A protein surface made of helices and loops poses a mixed chemical problem. A binder must cover its nonpolar patches while finding partners for the charges and backbone groups that it takes away from water. Here that surface belongs to a polynucleotide kinase PNKP phosphatase domain-containing protein, and the design is a helical minibinder of 77 residues.

Target sequence: MSAKPCVIVDIDGTLAEFDAEKMRDWVLGSEKQWPPFFEAMADAPPNAAIHKLVALLNATEQAVVICSGRPAAFRLHTEAWLARHGIAYDGLYLRPDGDDGVADEEVKKGLLQQIVADGYRPWLAIDDRQAVVDFWRRAGLTCLQCAPGNF

Starting binder: MDKKLTLEEFKKKYGKEIGRAAYSLYDAFVDLLRRAKKTKDPKKKRNLIKNMKRIVELAKQYPKLAKAFEKVIKEVE

Computed backbone of the complex, before any changes:
């Protein structure tokens, strides 16, 4: 089985028009704010441009791997949102349990290792957050930075 | 499934212990169903039904809910 070339795609602020800074404030801080998080996550529209781009990528032989700072505890909520908006993907990698205080780029460093270990060969990342974009580029990937979703 | 249940009504129907994750599946399914009934484009309808079936697979750990979803899919296919 040969390694699968893939494109890495973020969710909040990238696929979803969901305020990534509010996500962090609601669920990664010391005082969790679950009700506004659940409502905002369910109601977030997809970013039309990124949704279309991912659909085009899925129509080729390129694997799409979703890599997100969302906590793994919300995997099923996230999968429901992806299905609701018809977003196909080959892998879904989320913030491990217990890593709430870990910066997004450090979480994604660990997830990249898992993606590669699972047989993927990433060559492009799409992300919005500058610290994460800088990480993808230092890791040797071309990274397309979309507009920040925190406004 | 023509009218979306509130979380409390959902818990009453499917069990008080079912939780918010299952309700997220239900919410997504109802939105897909509404759109599948509305569209006149056969390709869009097939894609919406395909995504409803993805929700059924995700809901397999909630057998009563998954069976309800499957029944609805058969009615709109």
């Amino acid at each position: 089985m040969s390694a699968k070339p893939c494109v890495i795609v973020d969710i909040d602020g990238t696929l979803a028009e969901f305020d990534a800074e509010k996500m962090r404030d609601w669920v990664l801080g010391s005082e969790k704010q679950w009700p506004p998080f659940f409502e905002a996550m369910a109601d977030a529209p997809p970013n039309a441009a990124i949704h279309k781009l991912v659909a085009l990528l899925n129509a080729t032989e390129q694997a799409v791997v979703i890599c997100s700072g969302r906590p793994a505890a919300f995997r099923l909520h996230t999968e429901a949102w992806l299905a609701r908006h018809g977003i196909a993907y080959d892998g879904l990698y989320l913030r491990p349990d217990g890593d709430d205080g870990v910066a997004d780029e450090e979480v994604k460093k660990g997830l990249l290792q898992q993606i590669v270990a699972d047989g993927y060969r990433p060559w492009l990342a799409i992300d919005d957050r500058q610290a994460v974009v800088d990480f993808w580029r230092r890791a040797g990937l071309t990274c397309l930075q979309c507009a920040p979703g925190n406004f | 499934m023509d009218k979306k249940l509130t979380l409390e009504e959902f818990k009453k129907k499917y069990g008080k212990e079912i939780g918010r994750a299952a309700y997220s599946l239900y919410d997504a399914f109802v939105d897909l169903l509404r759109r599948a009934k509305k569209t006149k484009d056969p390709k869009k309808k097939r894609n919406l039904i395909k995504n409803m079936k993805r929700i059924v697979e995700l809901a397999k750990q909630y057998p009563k809910l998954a069976k309800a979803f499957e029944k609805v899919i058969k009615e709109v296919e």

All structures and outcomes here are computed, so each verdict describes the quality of a predicted interface, untested by experiment. Each mutation is made in the best binder so far, called the reference, and judged against it.

## Trial 1: Q61W

The binder's Q61 sits in a loop and grazes target L76. How does Q61W look for binding?

Prediction: Poor; modelled binding deteriorates sharply. Tryptophan finds no lasting contact with the target, and losing so faint a touch hardly explains the size of the drop.

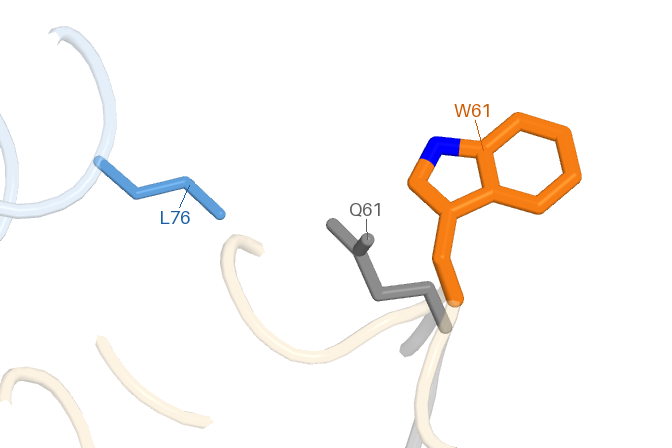
Q61W beside target L76, with the old side chain gray, the new one orange and target residues blue. These views use one predicted model apiece and draw its polar contacts as dashes; the discussion ignores those that don't recur across predictions.

## Trial 2: R54W

On binder helix 3, R54 rests against target A83 and hydrogen-bonds to the backbone of I87. Is R54W harmful or helpful?

Prediction: Very harmful, apparently. The variant cannot be placed reliably on the target. A rigid indole probably cannot reproduce arginine's reach to that backbone.

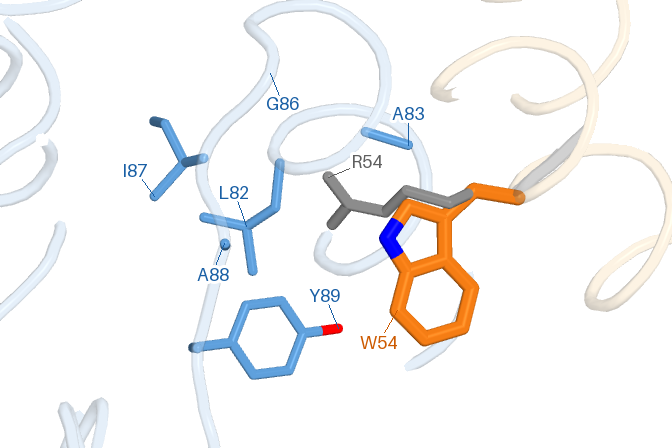
R54W laid onto the reference pose, with target L82, A83 and G86 through Y89.

## Trial 3: L32F

L32, on binder helix 2, lies against target R84. Suppose L32F is introduced: what happens to binding?

Prediction: It probably weakens greatly. No convincing bound arrangement emerges. Both side chains are hydrophobic, so leucine's particular size and shape may matter.

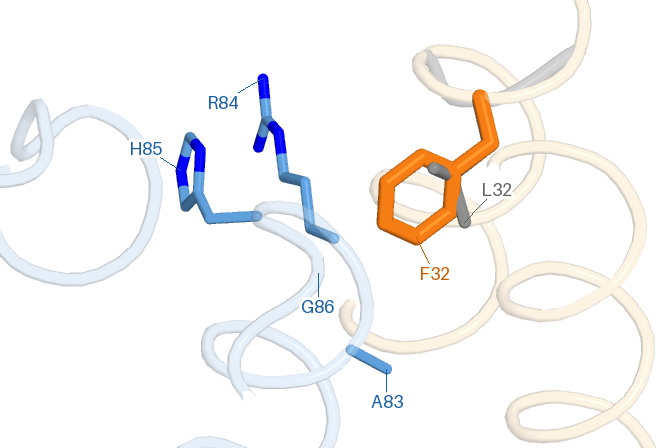
L32F laid onto the reference pose, with target A83 through G86.

## Trial 4: R54E

R54E reverses the charge of the binder residue that meets target A83 and the I87 backbone. Keep, cut, or indifferent?

Prediction: Cut; computed binding worsens severely. The binder's placement becomes uncertain. Glutamate is shorter and cannot donate a hydrogen bond to a backbone carbonyl, which is probably arginine's role here.

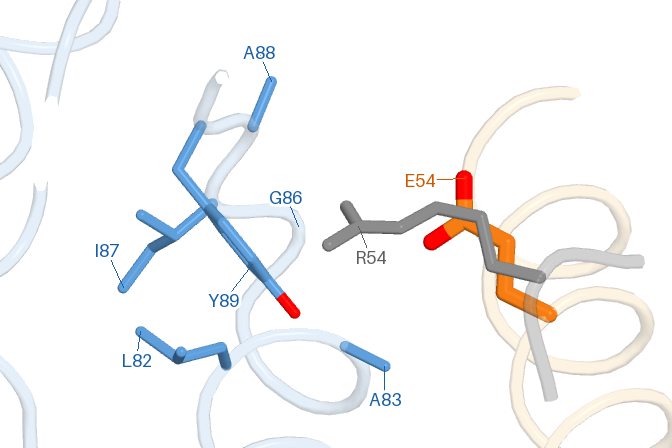
R54E near target A83, I87 and their neighbours.

## Trial 5: R35Q

R35, on binder helix 2, hydrogen-bonds to the backbone of target R84. Would the R35Q variant outcompete the reference?

Prediction: No, plausibly it would lose. Glutamine keeps no steady hold on the target, perhaps because it is too short. Binder D27 also loses its salt bridge to target R84, and binder A28 its contact with target A80.

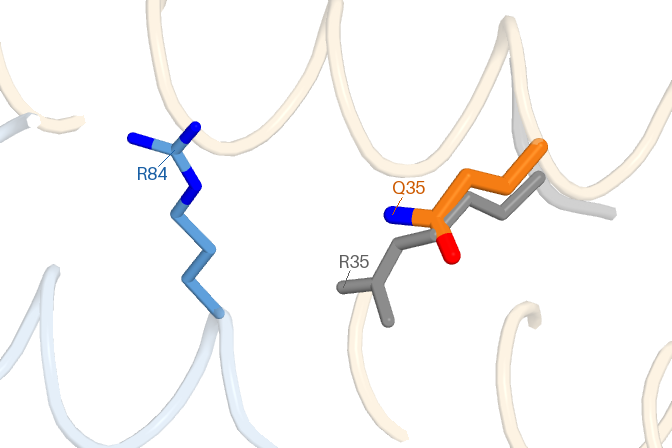
R35Q beside target R84.

## Trial 6: A21V

The small A21 on binder helix 2 sits against target L76. How does A21V look for binding?

Prediction: Poor, with a large expected loss. The binder shifts, valine meets target A49 and L53, and the salt bridge from binder D27 to target R84 disappears. Valine branches right next to the backbone, which may fit badly in the original arrangement.

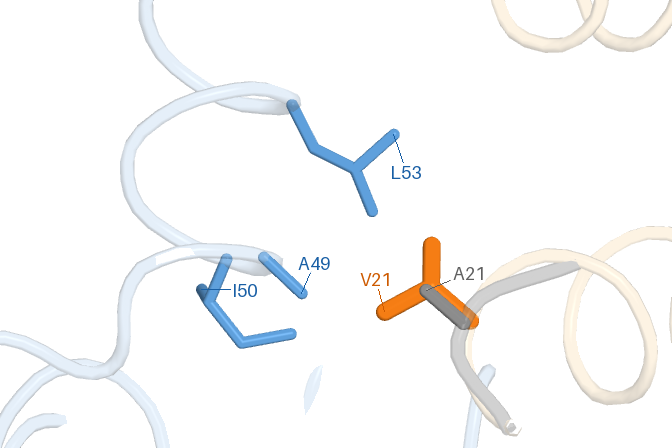
A21V with target A49, I50 and L53, the old binder laid onto the new pose.

## Trial 7: A21Y

A21Y replaces the same binder alanine, next to target L76, with an aromatic residue. Is it harmful or helpful?

Prediction: Harmful, apparently. Tyrosine leans on target F74 instead of L76. Its broad ring may be unable to settle where alanine does, and the new contact does not seem to compensate.

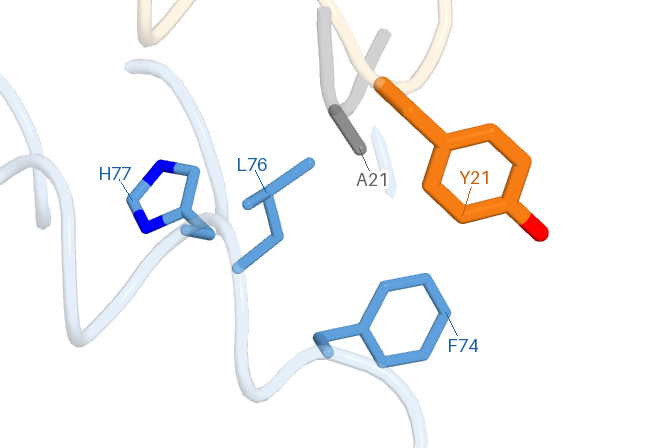
A21Y with target F74, L76 and H77.

## Trial 8: D31E

D31, on binder helix 2, presses against target R84 and forms a salt bridge with it. Suppose D31E lengthens the side chain: what happens to binding?

Prediction: It probably becomes much weaker. Glutamate only brushes R84, and the bridge is gone. Since the charge is the same, the extra methylene likely carries the carboxylate out of position.

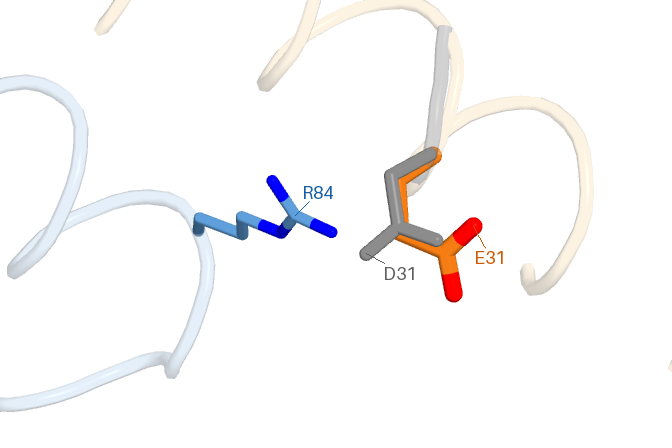
D31E beside target R84.

## Trial 9: Y62K

The binder's loop residue Y62 makes glancing contact with target L76. What is the call on Y62K: keep, cut, or indifferent?

Prediction: Indifferent; modelled binding is about level, and the starting design remains the reference. Lysine skims L76 just as lightly, suggesting that neither side chain contributes much in this setting.

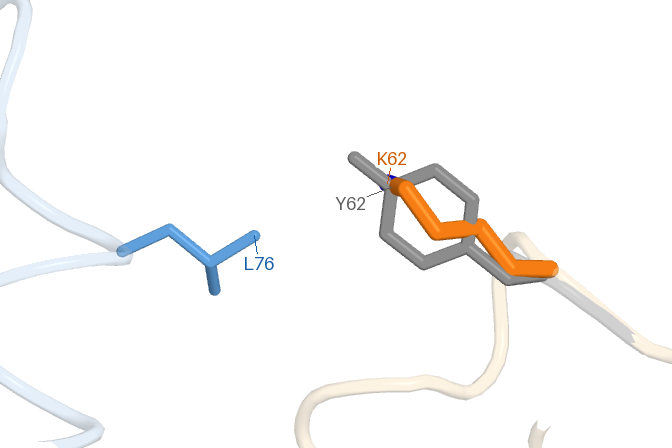
Y62K beside target L76.

## Trial 10: A66K

A66, on binder helix 4, has no stable contact with the target. Would the A66K variant outcompete the reference?

Prediction: Yes, plausibly it would, and it becomes the new reference. Lysine makes no stable contact either, so the interface contacts do not explain the gain.

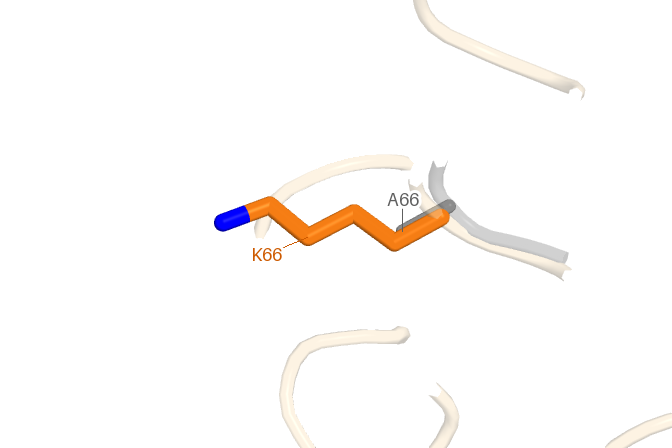
A66K, with no target residue close enough to draw.

## Trial 11: A21Q

With A66K in place, binder A21 still rests on target L76. How does A21Q look for binding?

Prediction: Promising; computed binding improves, and A21Q/A66K becomes the reference. Glutamine hydrogen-bonds to the backbone of target A73, R75, L76 and H77 while nestling against F74 and L76. Binder Y62 now settles onto L76 too.

Here a target loop turns into a helix, a geometry that often leaves backbone groups unpaired. Glutamine's amide both donates and accepts hydrogen bonds, and its slender, flexible stem probably reaches them as valine and tyrosine cannot.

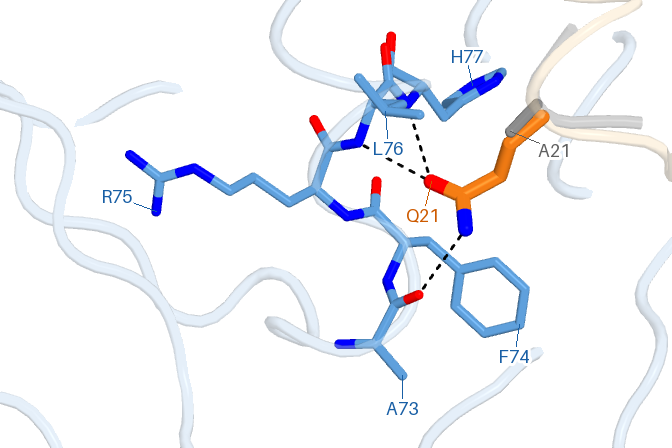
A21Q with target A73 through H77.

## Trial 12: R54E

Binder R54 still touches target A83 and bonds to the I87 backbone. Is R54E harmful or helpful in the A21Q/A66K background?

Prediction: Very harmful again, apparently. The variant has no dependable pose, suggesting that the gains elsewhere cannot replace this arginine.

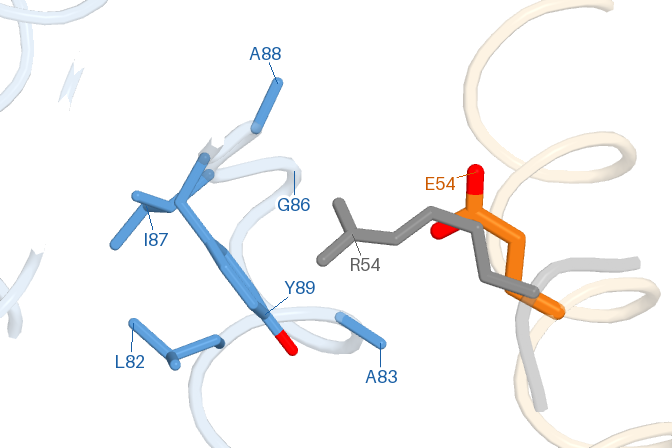
R54E near target L82, A83 and G86 through Y89.

## Trial 13: F69L

F69, on binder helix 4, makes no persistent target contact. Suppose F69L is introduced: what happens to binding?

Prediction: Probably little change at all, and the reference keeps F69. Leucine does not engage the target either, and may simply be an adequate hydrophobic substitute within the binder.

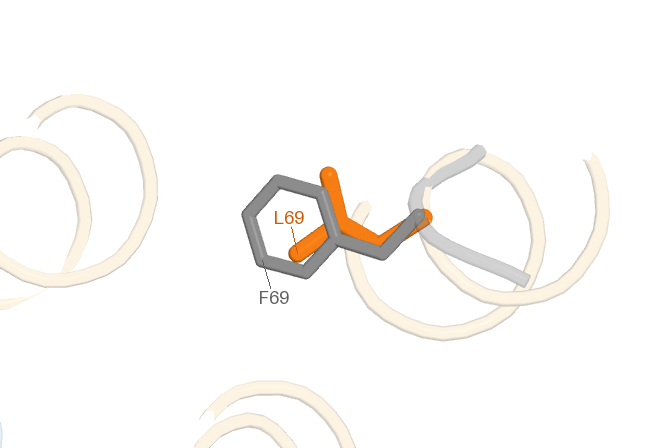
F69L, with no target residue near enough to show.

## Trial 14: R20N

R20, on binder helix 2, lies against target F38. Keep R20N, cut it, or stay indifferent?

Prediction: Indifferent; expected binding is roughly flat, so R20 stays. Asparagine also meets F38, suggesting that this contact needs neither arginine's length nor its charge.

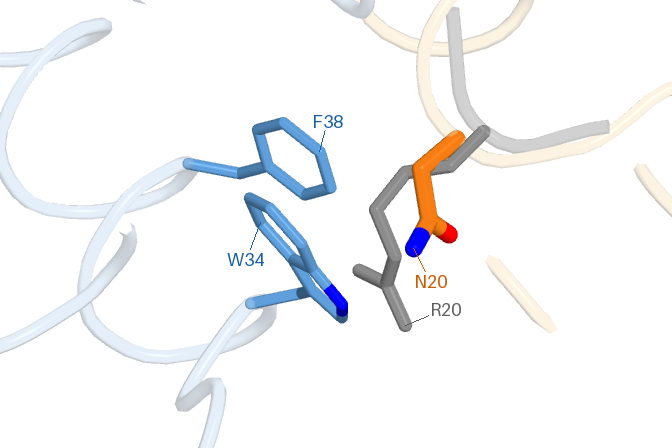
R20N with target W34 and F38.

## Trial 15: L32Q

L32Q puts a polar amide where the binder's leucine meets target R84. Would this variant outcompete the reference?

Prediction: No, plausibly it would lose by a wide margin. As with phenylalanine, no reliable complex emerges. Together the results suggest that this position needs both nonpolar character and a leucine-like shape.

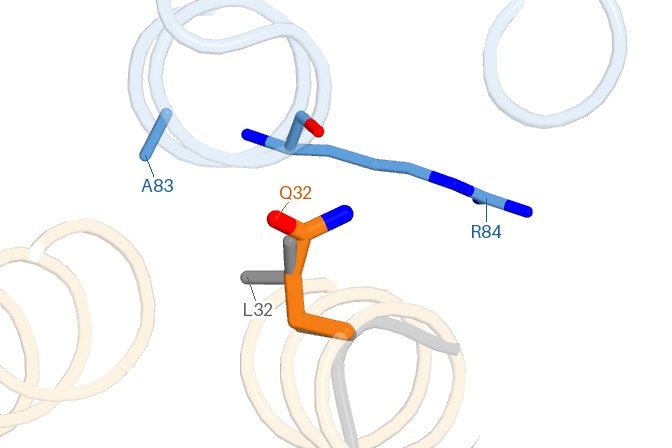
L32Q laid onto the reference pose, with target A83 and R84.

## Trial 16: N51R

N51, on binder helix 3, only just reaches target A83 and G86. How does N51R look for binding?

Prediction: Poor; modelled binding deteriorates. Arginine bonds to the backbone of target R84 and lies against H85 and G86. However, binder R35 and R54 lose their hydrogen bonds to the target backbone, and binder A28 leaves target A80. The newcomer seems to displace more than it supplies.

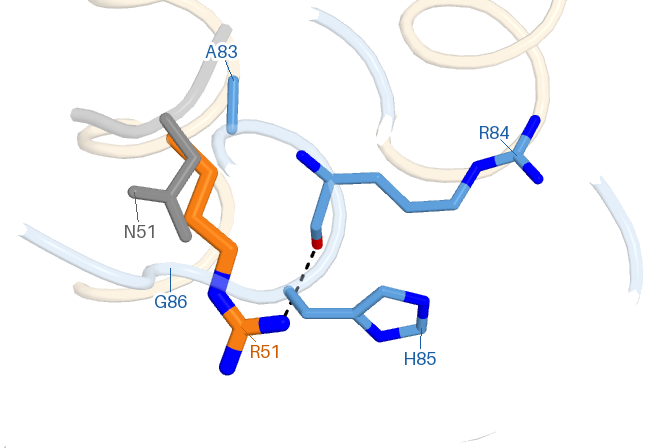
N51R with target A83 through G86.

## What the target wants

The best design overall is A21Q/A66K, which has a confidently modelled interface and is predicted to bind better than the start.

Final binder: MDKKLTLEEFKKKYGKEIGRQAYSLYDAFVDLLRRAKKTKDPKKKRNLIKNMKRIVELAKQYPKLKKAFEKVIKEVE

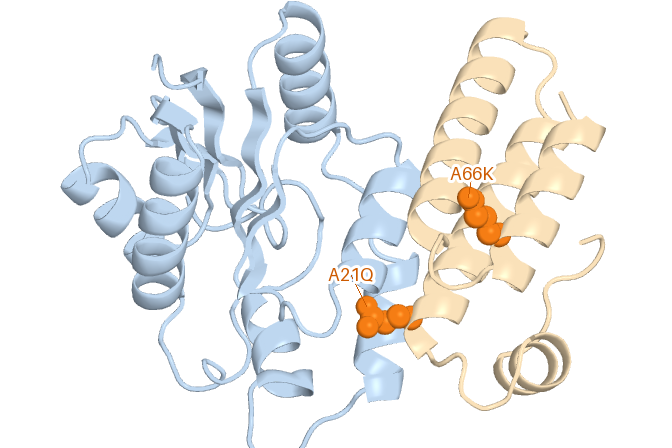
The final complex, with the target pale blue, the binder pale orange and the A21Q/A66K side chains as orange spheres.

The predictions favor a binder that covers the target helix and hydrogen-bonds to the backbone at both of its ends. At one end, that calls for glutamine at binder position 21, with nearby S24 bonding to target H77. At the other, it calls for long donors, binder R35 and R54. Target R84 is best met by aspartate at binder position 31 and leucine at 32, supported by a salt bridge from D27. Between the ends, binder L25, A28, I55 and L58 form a nonpolar face over target L76, A80 and A83, although no trial varies them.

Lysine is favored at binder position 66 for unclear reasons, while 20, 62 and 69 tolerate the one substitution tried at each. The predictions argue against valine or tyrosine at 21, tryptophan at 61, an arginine at 51 that disturbs existing bonds, and replacing D31, L32, R35 or R54. Around target R84, even a chemically conservative swap can be costly.